The target was nucleoside 2-deoxyribosyltransferase.

Target sequence: MRVSPVPTPKVFLAAPFGNLVRDGVFLPERKAEILAYHTRLSELGASVFSSHLNEKWGAAGLPPEECMRDDLRALHVSDSLCALVGDEPSSGVAFELGYAASVRRPTVLVTSSFASLSSMIRGMGTLLELEVVEGDPANPSVVEKACSLAYDLGTRFRATDRLWESAEVAQALKFRSREEAR

Starting binder sequence: DDDDELFDNPANSANKPISEKDYKHRRKFLIRLLKKIIRQILNIIREKIKEGGGGLASYSREELILLILLIKRAAVVIQMIKQLDERWKRSQ

Folding the sequences together gives this model.
Amino acid sequence: MRVSPVPTPKVFLAAPFGNLVRDGVFLPERKAEILAYHTRLSELGASVFSSHLNEKWGAAGLPPEECMRDDLRALHVSDSLCALVGDEPSSGVAFELGYAASVRRPTVLVTSSFASLSSMIRGMGTLLELEVVEGDPANPSVVEKACSLAYDLGTRFRATDRLWESAEVAQALKFRSREEAR
Amino acid sequence: DDDDELFDNPANSANKPISEKDYKHRRKFLIRLLKKIIRQILNIIREKIKEGGGGLASYSREELILLILLIKRAAVVIQMIKQLDERWKRSQ
């Protein structure tokens, strides 16, 4: 059995993919934008997944069933999401946000305007801890704020809420949670 | 396990330098989290003392499991602080 160190937070970086590949090449400016988030999260000490790196920005040729499997497995074990939504999420990001809500992973949304997003996304905070960073995703201050929040939320989730998933913990919480709700 | 292989960078990021700003921010965040956990522990103990108990035998099995859980949470956060402090030392 391995004794310490404590694992680093696992952050899922959700960002548009398919519509950013032109003639087999991922758009360089959008690649740099997404890499800025990946790099900053890594500098903070997070373990990071993005489908972009897993699929080599479109060059890996992975079958769709492997991409889906890898994405869902990574989502399931993640401690938080950092989602680049812009004006509206791509279909892939919307799917990933739906999954994050179902497993209650804390989420950071980077968007130009939260108020303009669909009512389902605007209501996600009822299901999970949601932090919103409004601004241009390429802006370094937006990158810094989003990555710092995603790291902090992931750290807290791993230290506390992930421990709640054991059967013994879940039983104890039902007892204590009822008392605290009073 | 195979799911951890999907994620980049756990070992390499622990060895990278950390800036003073990032170190201070994270240490403050972790200390706040630790204080919250300690308050939860102390609240349980204080309530048991008010009920006229206080010895280990006065706690139900469920109460003892919760206390053990909270102590484990505190230990995890303490270890995170220690790892952060070690990373800061290596950055100087």

All structures and effects on binding described here are a model's predictions, presumably reasonable but not measured.

## Variant 1: S13H/F29R

The double mutation S13H/F29R was predicted to destabilize the complex. In the starting binder, Ser13 of helix 2 lay against the target's Gly45, while Phe29 of helix 3 rested on a target helix at Asp152, Thr155 and Arg156. The variant could not be placed reliably. Replacing an aromatic ring with a positive charge beside Arg156 may have been costly, but the bulkier His13 could also have contributed. The starting design remained the current lead.

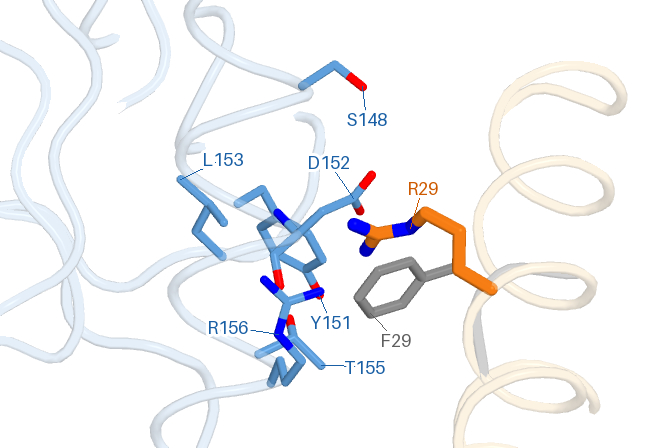
F29R overlaid on the earlier design's pose, with the old side chain in gray, the new one in orange and target residues, including Asp152, Thr155 and Arg156, in blue. Only one of the repeated predictions is pictured each time, with dashes for its possible hydrogen bonds; some don't hold up in repeat predictions, and the text doesn't count them.

## Variant 2: R26N

With R26N, the modelled interface improved. Arg26, in binder helix 3, had leaned on the target's Tyr151, whereas the shorter asparagine only grazed Leu44, Tyr151 and Asp152. Elsewhere, binder Asp8 gained a backbone hydrogen bond to target Ser47, and binder Met80 reached target Arg158. Removing a long, charged side chain may have let the surrounding surfaces settle together. This variant became the current lead.

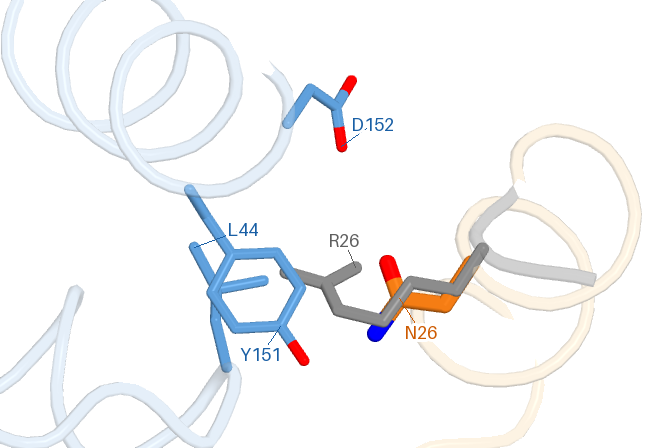
R26N beside target residues Leu44, Tyr151 and Asp152.

## Variant 3: F7L

The modelled interface deteriorated with F7L, and the mutation was discarded. From the loop after binder helix 1, Phe7 had fitted between the target's strand residues Lys10, Ser47, Val48 and Phe49 and its Ala74, Val77 and Ser78. No dependable binding geometry emerged with leucine. Since both side chains are hydrophobic, this pocket probably favored the size and flat shape of the ring.

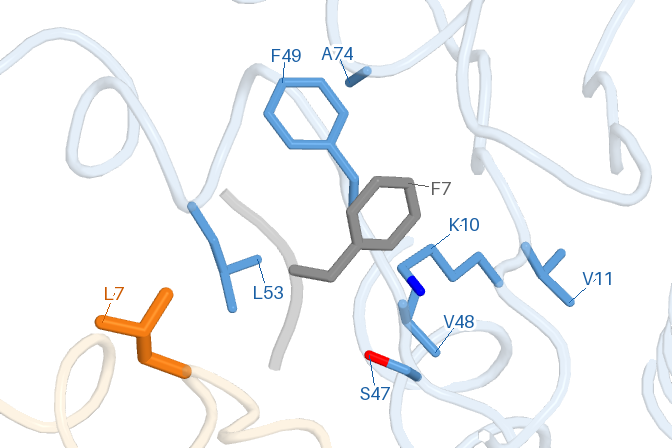
F7L overlaid on the earlier design's pose, among target residues including Lys10, Val48, Phe49 and Ala74.

## Variant 4: L30S

L30S was predicted to destabilize the complex severely and was not kept. Leu30, in binder helix 3, had only brushed the target's Thr155, so direct contact hardly explained why the variant lacked a reliable pose. Leucine favors helices and packs well between them, and a small, polar serine may have undermined the binder's own fold.

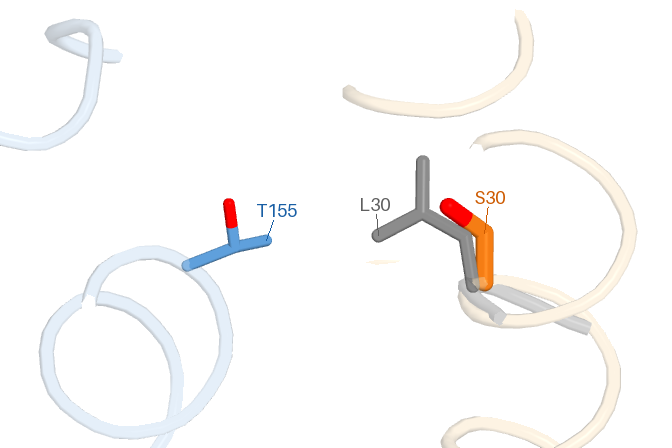
L30S overlaid on the earlier design's pose, next to target Thr155.

## Variant 5: L33I/K72V

Combining L33I and K72V made the modelled interface deteriorate sharply. Leu33 in binder helix 3 had rested against target Arg156, and Lys72 in binder helix 4 had made marginal contact with target Leu163. The variant's position on the target was uncertain. Both new residues branch at the beta carbon, which can strain a helix, but their effects could not be separated. Neither was retained.

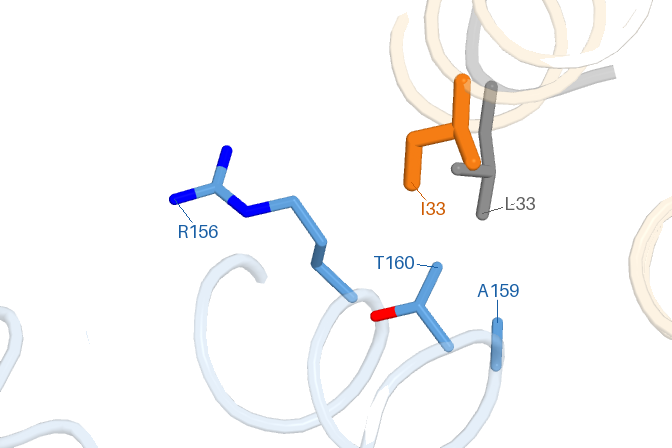
L33I with target residues Arg156, Ala159 and Thr160.

## Variant 6: H25R/L84V

The pair H25R/L84V was predicted to stabilize the complex. His25, in binder helix 3, had formed a hydrogen bond to target Asp152. Arginine made a salt bridge to that carboxylate and also lay against the target's Leu44 and Ser148. Next door, binder Asn26 gained a hydrogen bond to the Leu44 backbone, although binder Asp22 lost its contact with Leu44.

Position 84, in binder helix 4, had no persistent contact with the target before or after. Arginine's reach and charge thus offered the likelier explanation, though neither mutation was tested alone. Both were carried into the current lead.

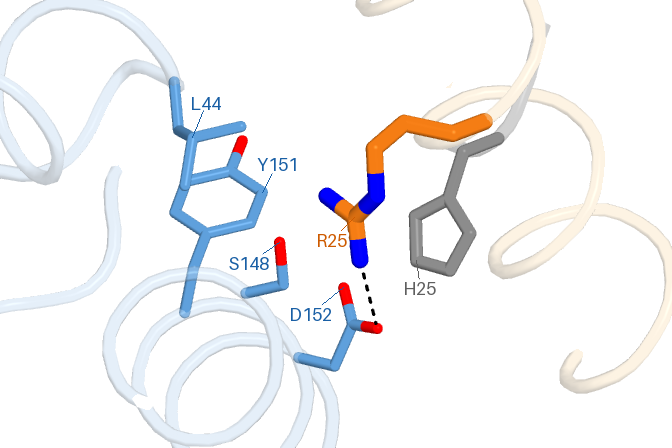
H25R with target residues Leu44, Ser148, Tyr151 and Asp152.

## Variant 7: D8E

D8E left the modelled interface essentially unchanged. Asp8, in a binder loop, had hydrogen-bonded to target His38 and made backbone hydrogen bonds with the target strand at Ser47 and Val48. The longer glutamate kept the backbone bonds but lost the one to His38, and binder Ser13 slipped off target Gly45. The lost contacts apparently mattered little. The current lead kept Asp8.

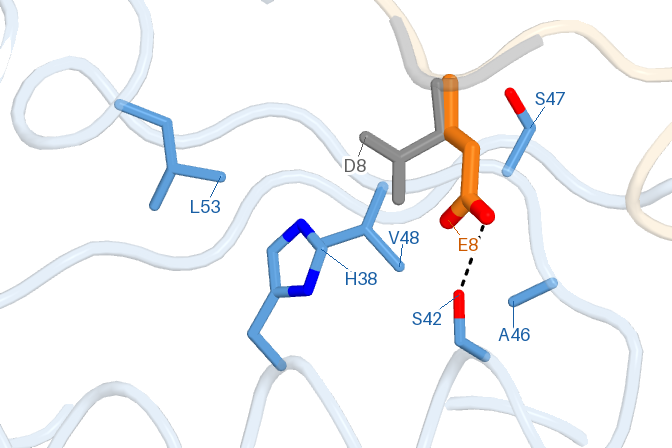
D8E near target residues including His38, Ser47 and Val48.

## Variant 8: D3E/R25Y

For D3E/R25Y, the prediction was a large destabilization of the complex. Asp3, in binder helix 1, had lain against target Arg73 and Val77, while binder Arg25 had supplied the salt bridge to target Asp152. No trustworthy pose was obtained. Tyrosine cannot provide that charge pairing, which suggested one cause, but this variant could not exclude harm from the longer Glu3. Both mutations were dropped.

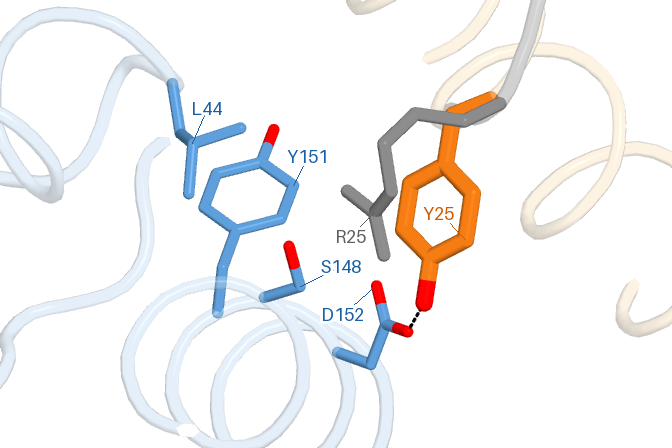
R25Y with target residues Leu44, Ser148, Tyr151 and Asp152.

## Variant 9: D22M

After D22M, the modelled interface deteriorated greatly, so the current lead stood. Asp22, in binder helix 3, had formed a salt bridge with Arg40 on a target helix. With methionine there, the binder found no convincing placement. An uncharged, greasy side chain was presumably a poor substitute for a carboxylate facing arginine.

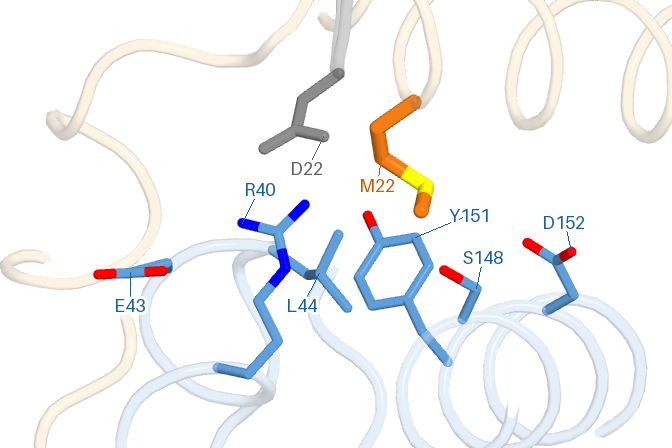
D22M near target residues including Arg40, Glu43 and Leu44.

## Variant 10: D8E/M80V

D8E/M80V was predicted to destabilize the complex strongly and was set aside. Met80, in binder helix 4, had spanned the target's Pro7, Thr155, Arg158 and Ala159, but valine reached only Pro7. Binder Glu8 preserved the backbone bonds and touched target His38 without hydrogen-bonding to it. The binder's Ser13 and Arg25 also lost contact with target Gly45 and Leu44, respectively.

Because D8E alone had been neutral in the same lead, M80V was the probable cause. Valine seemed too short to bridge the target's loop and helix.

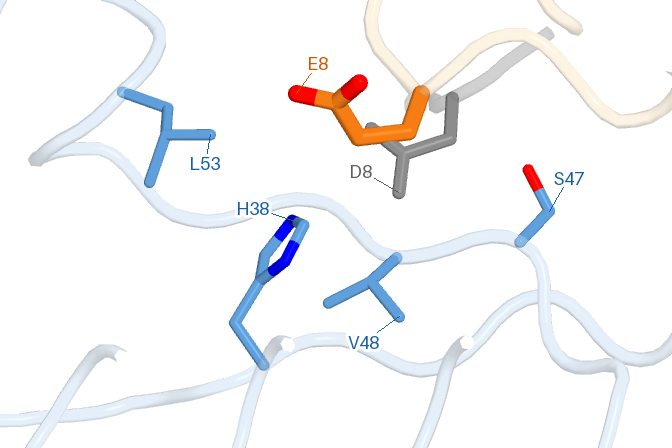
D8E with target residues His38, Ser47, Val48 and Leu53.

## Variant 11: L33V/L69E

With L33V/L69E, the modelled interface deteriorated. Binder Val33 still met target Arg156, but in binder helix 4, Glu69 gave up the contact that leucine had made with target Trp164. The binder shifted, and its Met80 parted from target Thr155. A carboxylate is a poor match for a largely nonpolar indole ring, although the shorter Val33 may have shared responsibility. Neither mutation was kept.

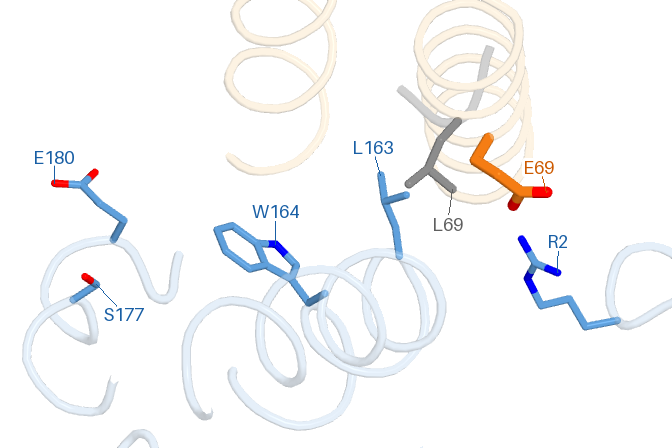
L69E near target residues including Leu163 and Trp164.

## Variant 12: R73Q

R73Q was predicted to stabilize the complex. At this position in binder helix 4, arginine and glutamine both lay against target Thr160 and hydrogen-bonded to its backbone, so the contacts did not explain the gain. One possibility was that a neutral amide did the same job while bringing less positive charge toward a target helix bearing Arg156 and Arg158. The mutation joined H25R/R26N/L84V in the current lead.

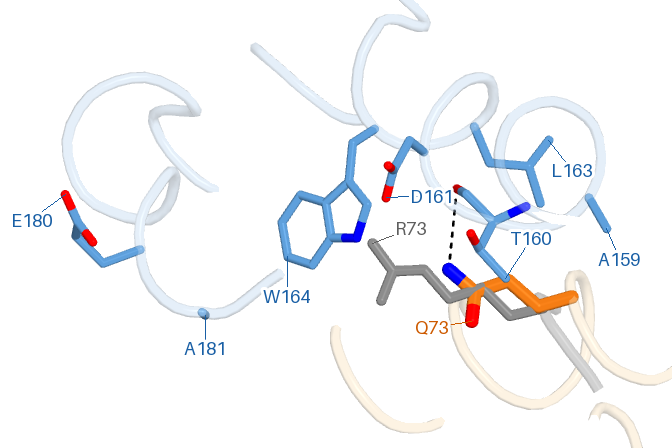
R73Q near target residues including Ala159, Thr160 and Trp164.

## Variant 13: Q79E/Q83H

Q79E/Q83H made no appreciable difference to the predicted stability of the complex. Both glutamines, a turn apart in binder helix 4, had touched Val6 in a target loop. Glu79 merely skimmed target Pro7, whereas His83 contacted both Val6 and Pro7, and binder Ser13 moved off target Gly45. Small gains and losses may have cancelled. The current lead was unchanged.

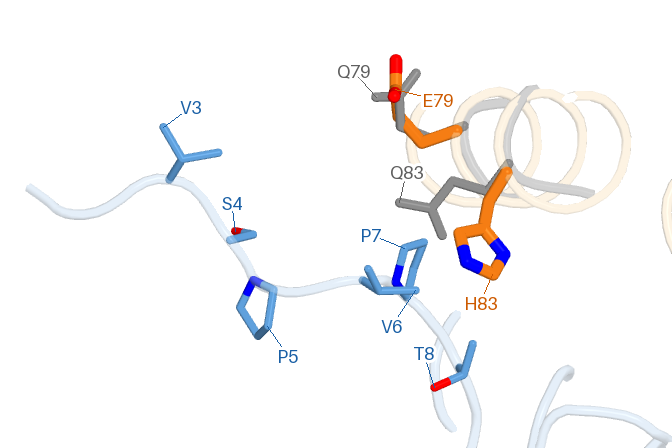
Q79E/Q83H beside target residues Val3 to Thr8, including Val6 and Pro7.

## Variant 14: D22Y

D22Y caused a steep deterioration of the modelled interface and was rejected. The mutation removed the binder carboxylate that had paired with target Arg40, and the variant could not be positioned with confidence. Flexible methionine and aromatic tyrosine had now fared alike, suggesting that this site needed the negative charge, a small side chain, or both.

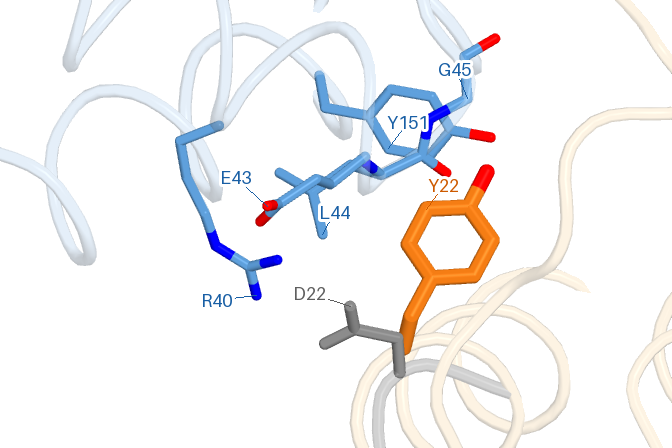
D22Y overlaid on the earlier design's pose, near target residues including Arg40, Glu43 and Leu44.

## Variant 15: N26R

The reversion N26R was predicted to destabilize the complex. Binder Asn26 had hydrogen-bonded to the backbone of target Leu44 and rested on Tyr151. Arginine instead contacted the target's Tyr151 and Thr155, hydrogen-bonding to both. Meanwhile, binder Ser13 exchanged its contacts with target Gly45 and Ala46 for a bond to the Ser42 backbone, and binder Met80 lost target Arg158.

As variant 2 had suggested, the long side chain seemed to make its own contacts at the expense of the wider fit. Asn26 was retained.

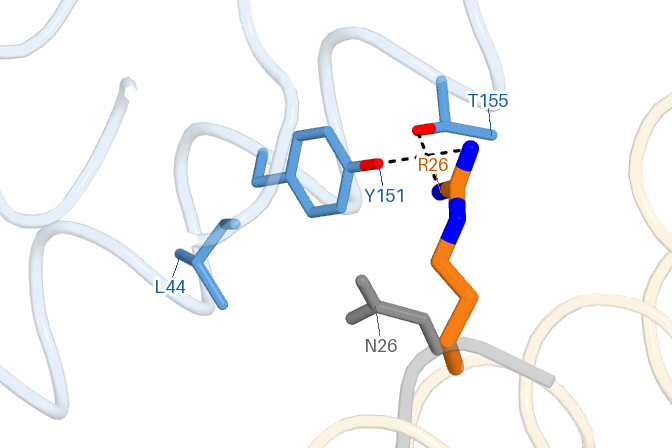
N26R with target residues Leu44, Tyr151 and Thr155.

## Variant 16: D8M

With D8M, the modelled interface held about level. Methionine kept none of the binder aspartate's bonds to target His38, Ser47 and Val48, and binder Ser13 lost its hold on target Gly45 and Ala46. However, binder Asn12 now lay against Ser47 and Val48 and hydrogen-bonded to the Val48 backbone. A nearby residue had apparently compensated by engaging the same target strand. The mutation was not adopted.

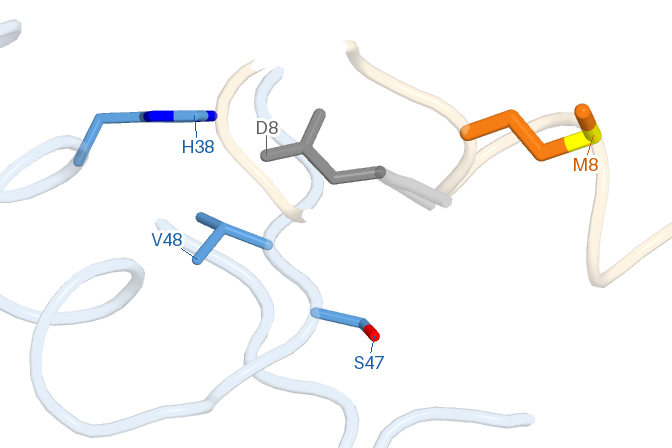
D8M with target residues His38, Ser47 and Val48.

## Variant 17: R25Y

On its own, R25Y was predicted to destabilize the complex greatly. Binder Tyr25 touched and hydrogen-bonded to target Asp152, but the salt bridge was gone, as were arginine's contacts with target Leu44 and Ser148. The losses spread along binder helix 3, where Asn26 released target Leu44 and Tyr151, and Phe29 left target Arg156.

Histidine had also offered Asp152 a hydrogen bond, so arginine's advantage probably lay in its charge and flexible reach. R25Y might therefore have sufficed to explain variant 8. The current lead kept Arg25.

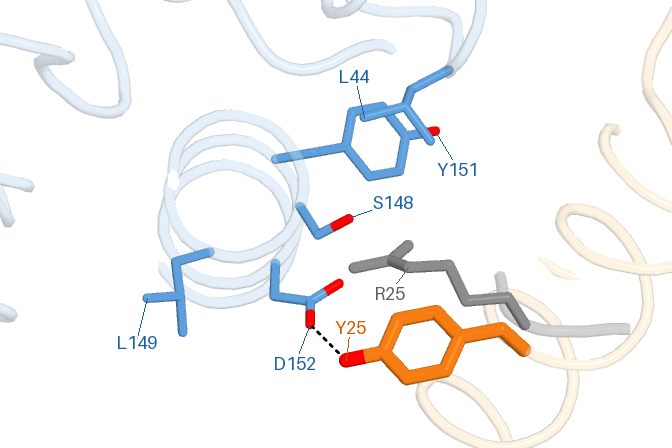
R25Y near target residues including Leu44, Ser148 and Asp152.

## Variant 18: I37N/M80I

The modelled interface deteriorated sharply with I37N/M80I, and neither mutation was kept. In binder helix 3, Asn37 lost the faint contact that isoleucine had made with target Thr160. Binder Met80 had nestled against the target's Val6, Thr155, Arg158 and Ala159, but Ile80 only brushed Val6, Thr155 and Ala159. The binder's Ser13 and Phe29 also lost target Gly45 and Thr155, respectively. The resemblance to M80V suggested that branched side chains lacked the necessary reach, although the polar Asn37 could have disturbed the binder's fold as well.

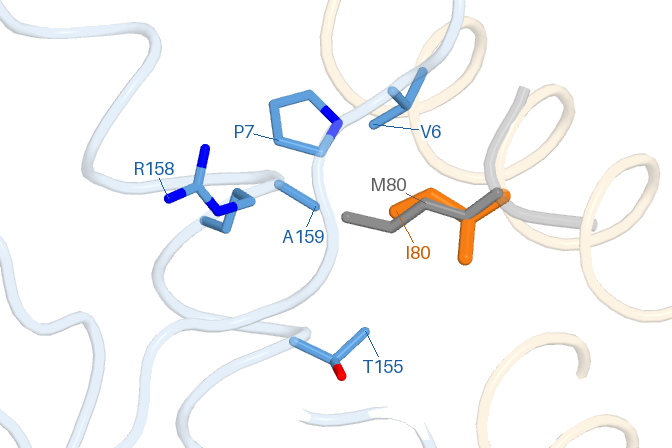
M80I with target residues Val6, Pro7, Thr155, Arg158 and Ala159.

## The final design

The best design was variant 12, carrying H25R/R26N/R73Q/L84V. Its interface was modelled with confidence and was greatly improved over that of the starting binder.

Final binder sequence: DDDDELFDNPANSANKPISEKDYKRNRKFLIRLLKKIIRQILNIIREKIKEGGGGLASYSREELILLILLIKQAAVVIQMIKQVDERWKRSQ

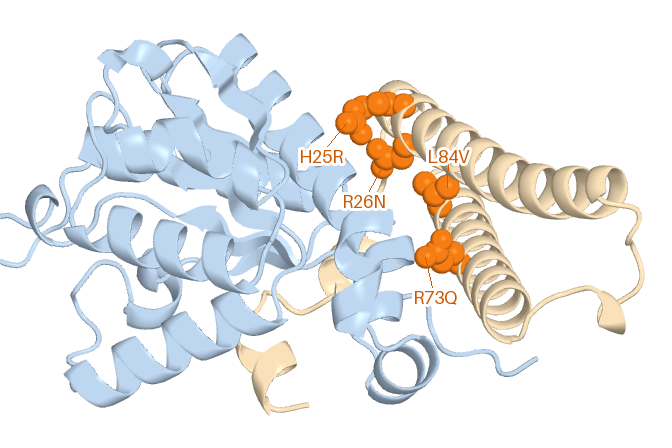
The whole final complex, with the target in pale blue, the binder in pale orange and the side chains that differ from the start as orange spheres.

The predictions favored an aromatic ring at binder position 7, in the pocket around target Phe49 and Ala74. Along binder helix 3, they favored complementary charges, with Asp22 facing target Arg40 and Arg25 facing target Asp152, followed by a compact amide at position 26. In helix 4, they preferred neutral glutamine at position 73 and a long, unbranched methionine at position 80. Leu30 mattered despite scant contact, while support for Phe29, Leu33 and Leu69 came only from paired mutations.

Binder position 8 tolerated both replacements, with the target strand still engaged, and positions 79 and 83 tolerated a joint change. The changes to avoid, by these predictions, were removing either helix 3 salt bridge, returning arginine to position 26, and trading the binder's large hydrophobic side chains for smaller, beta-branched or polar ones.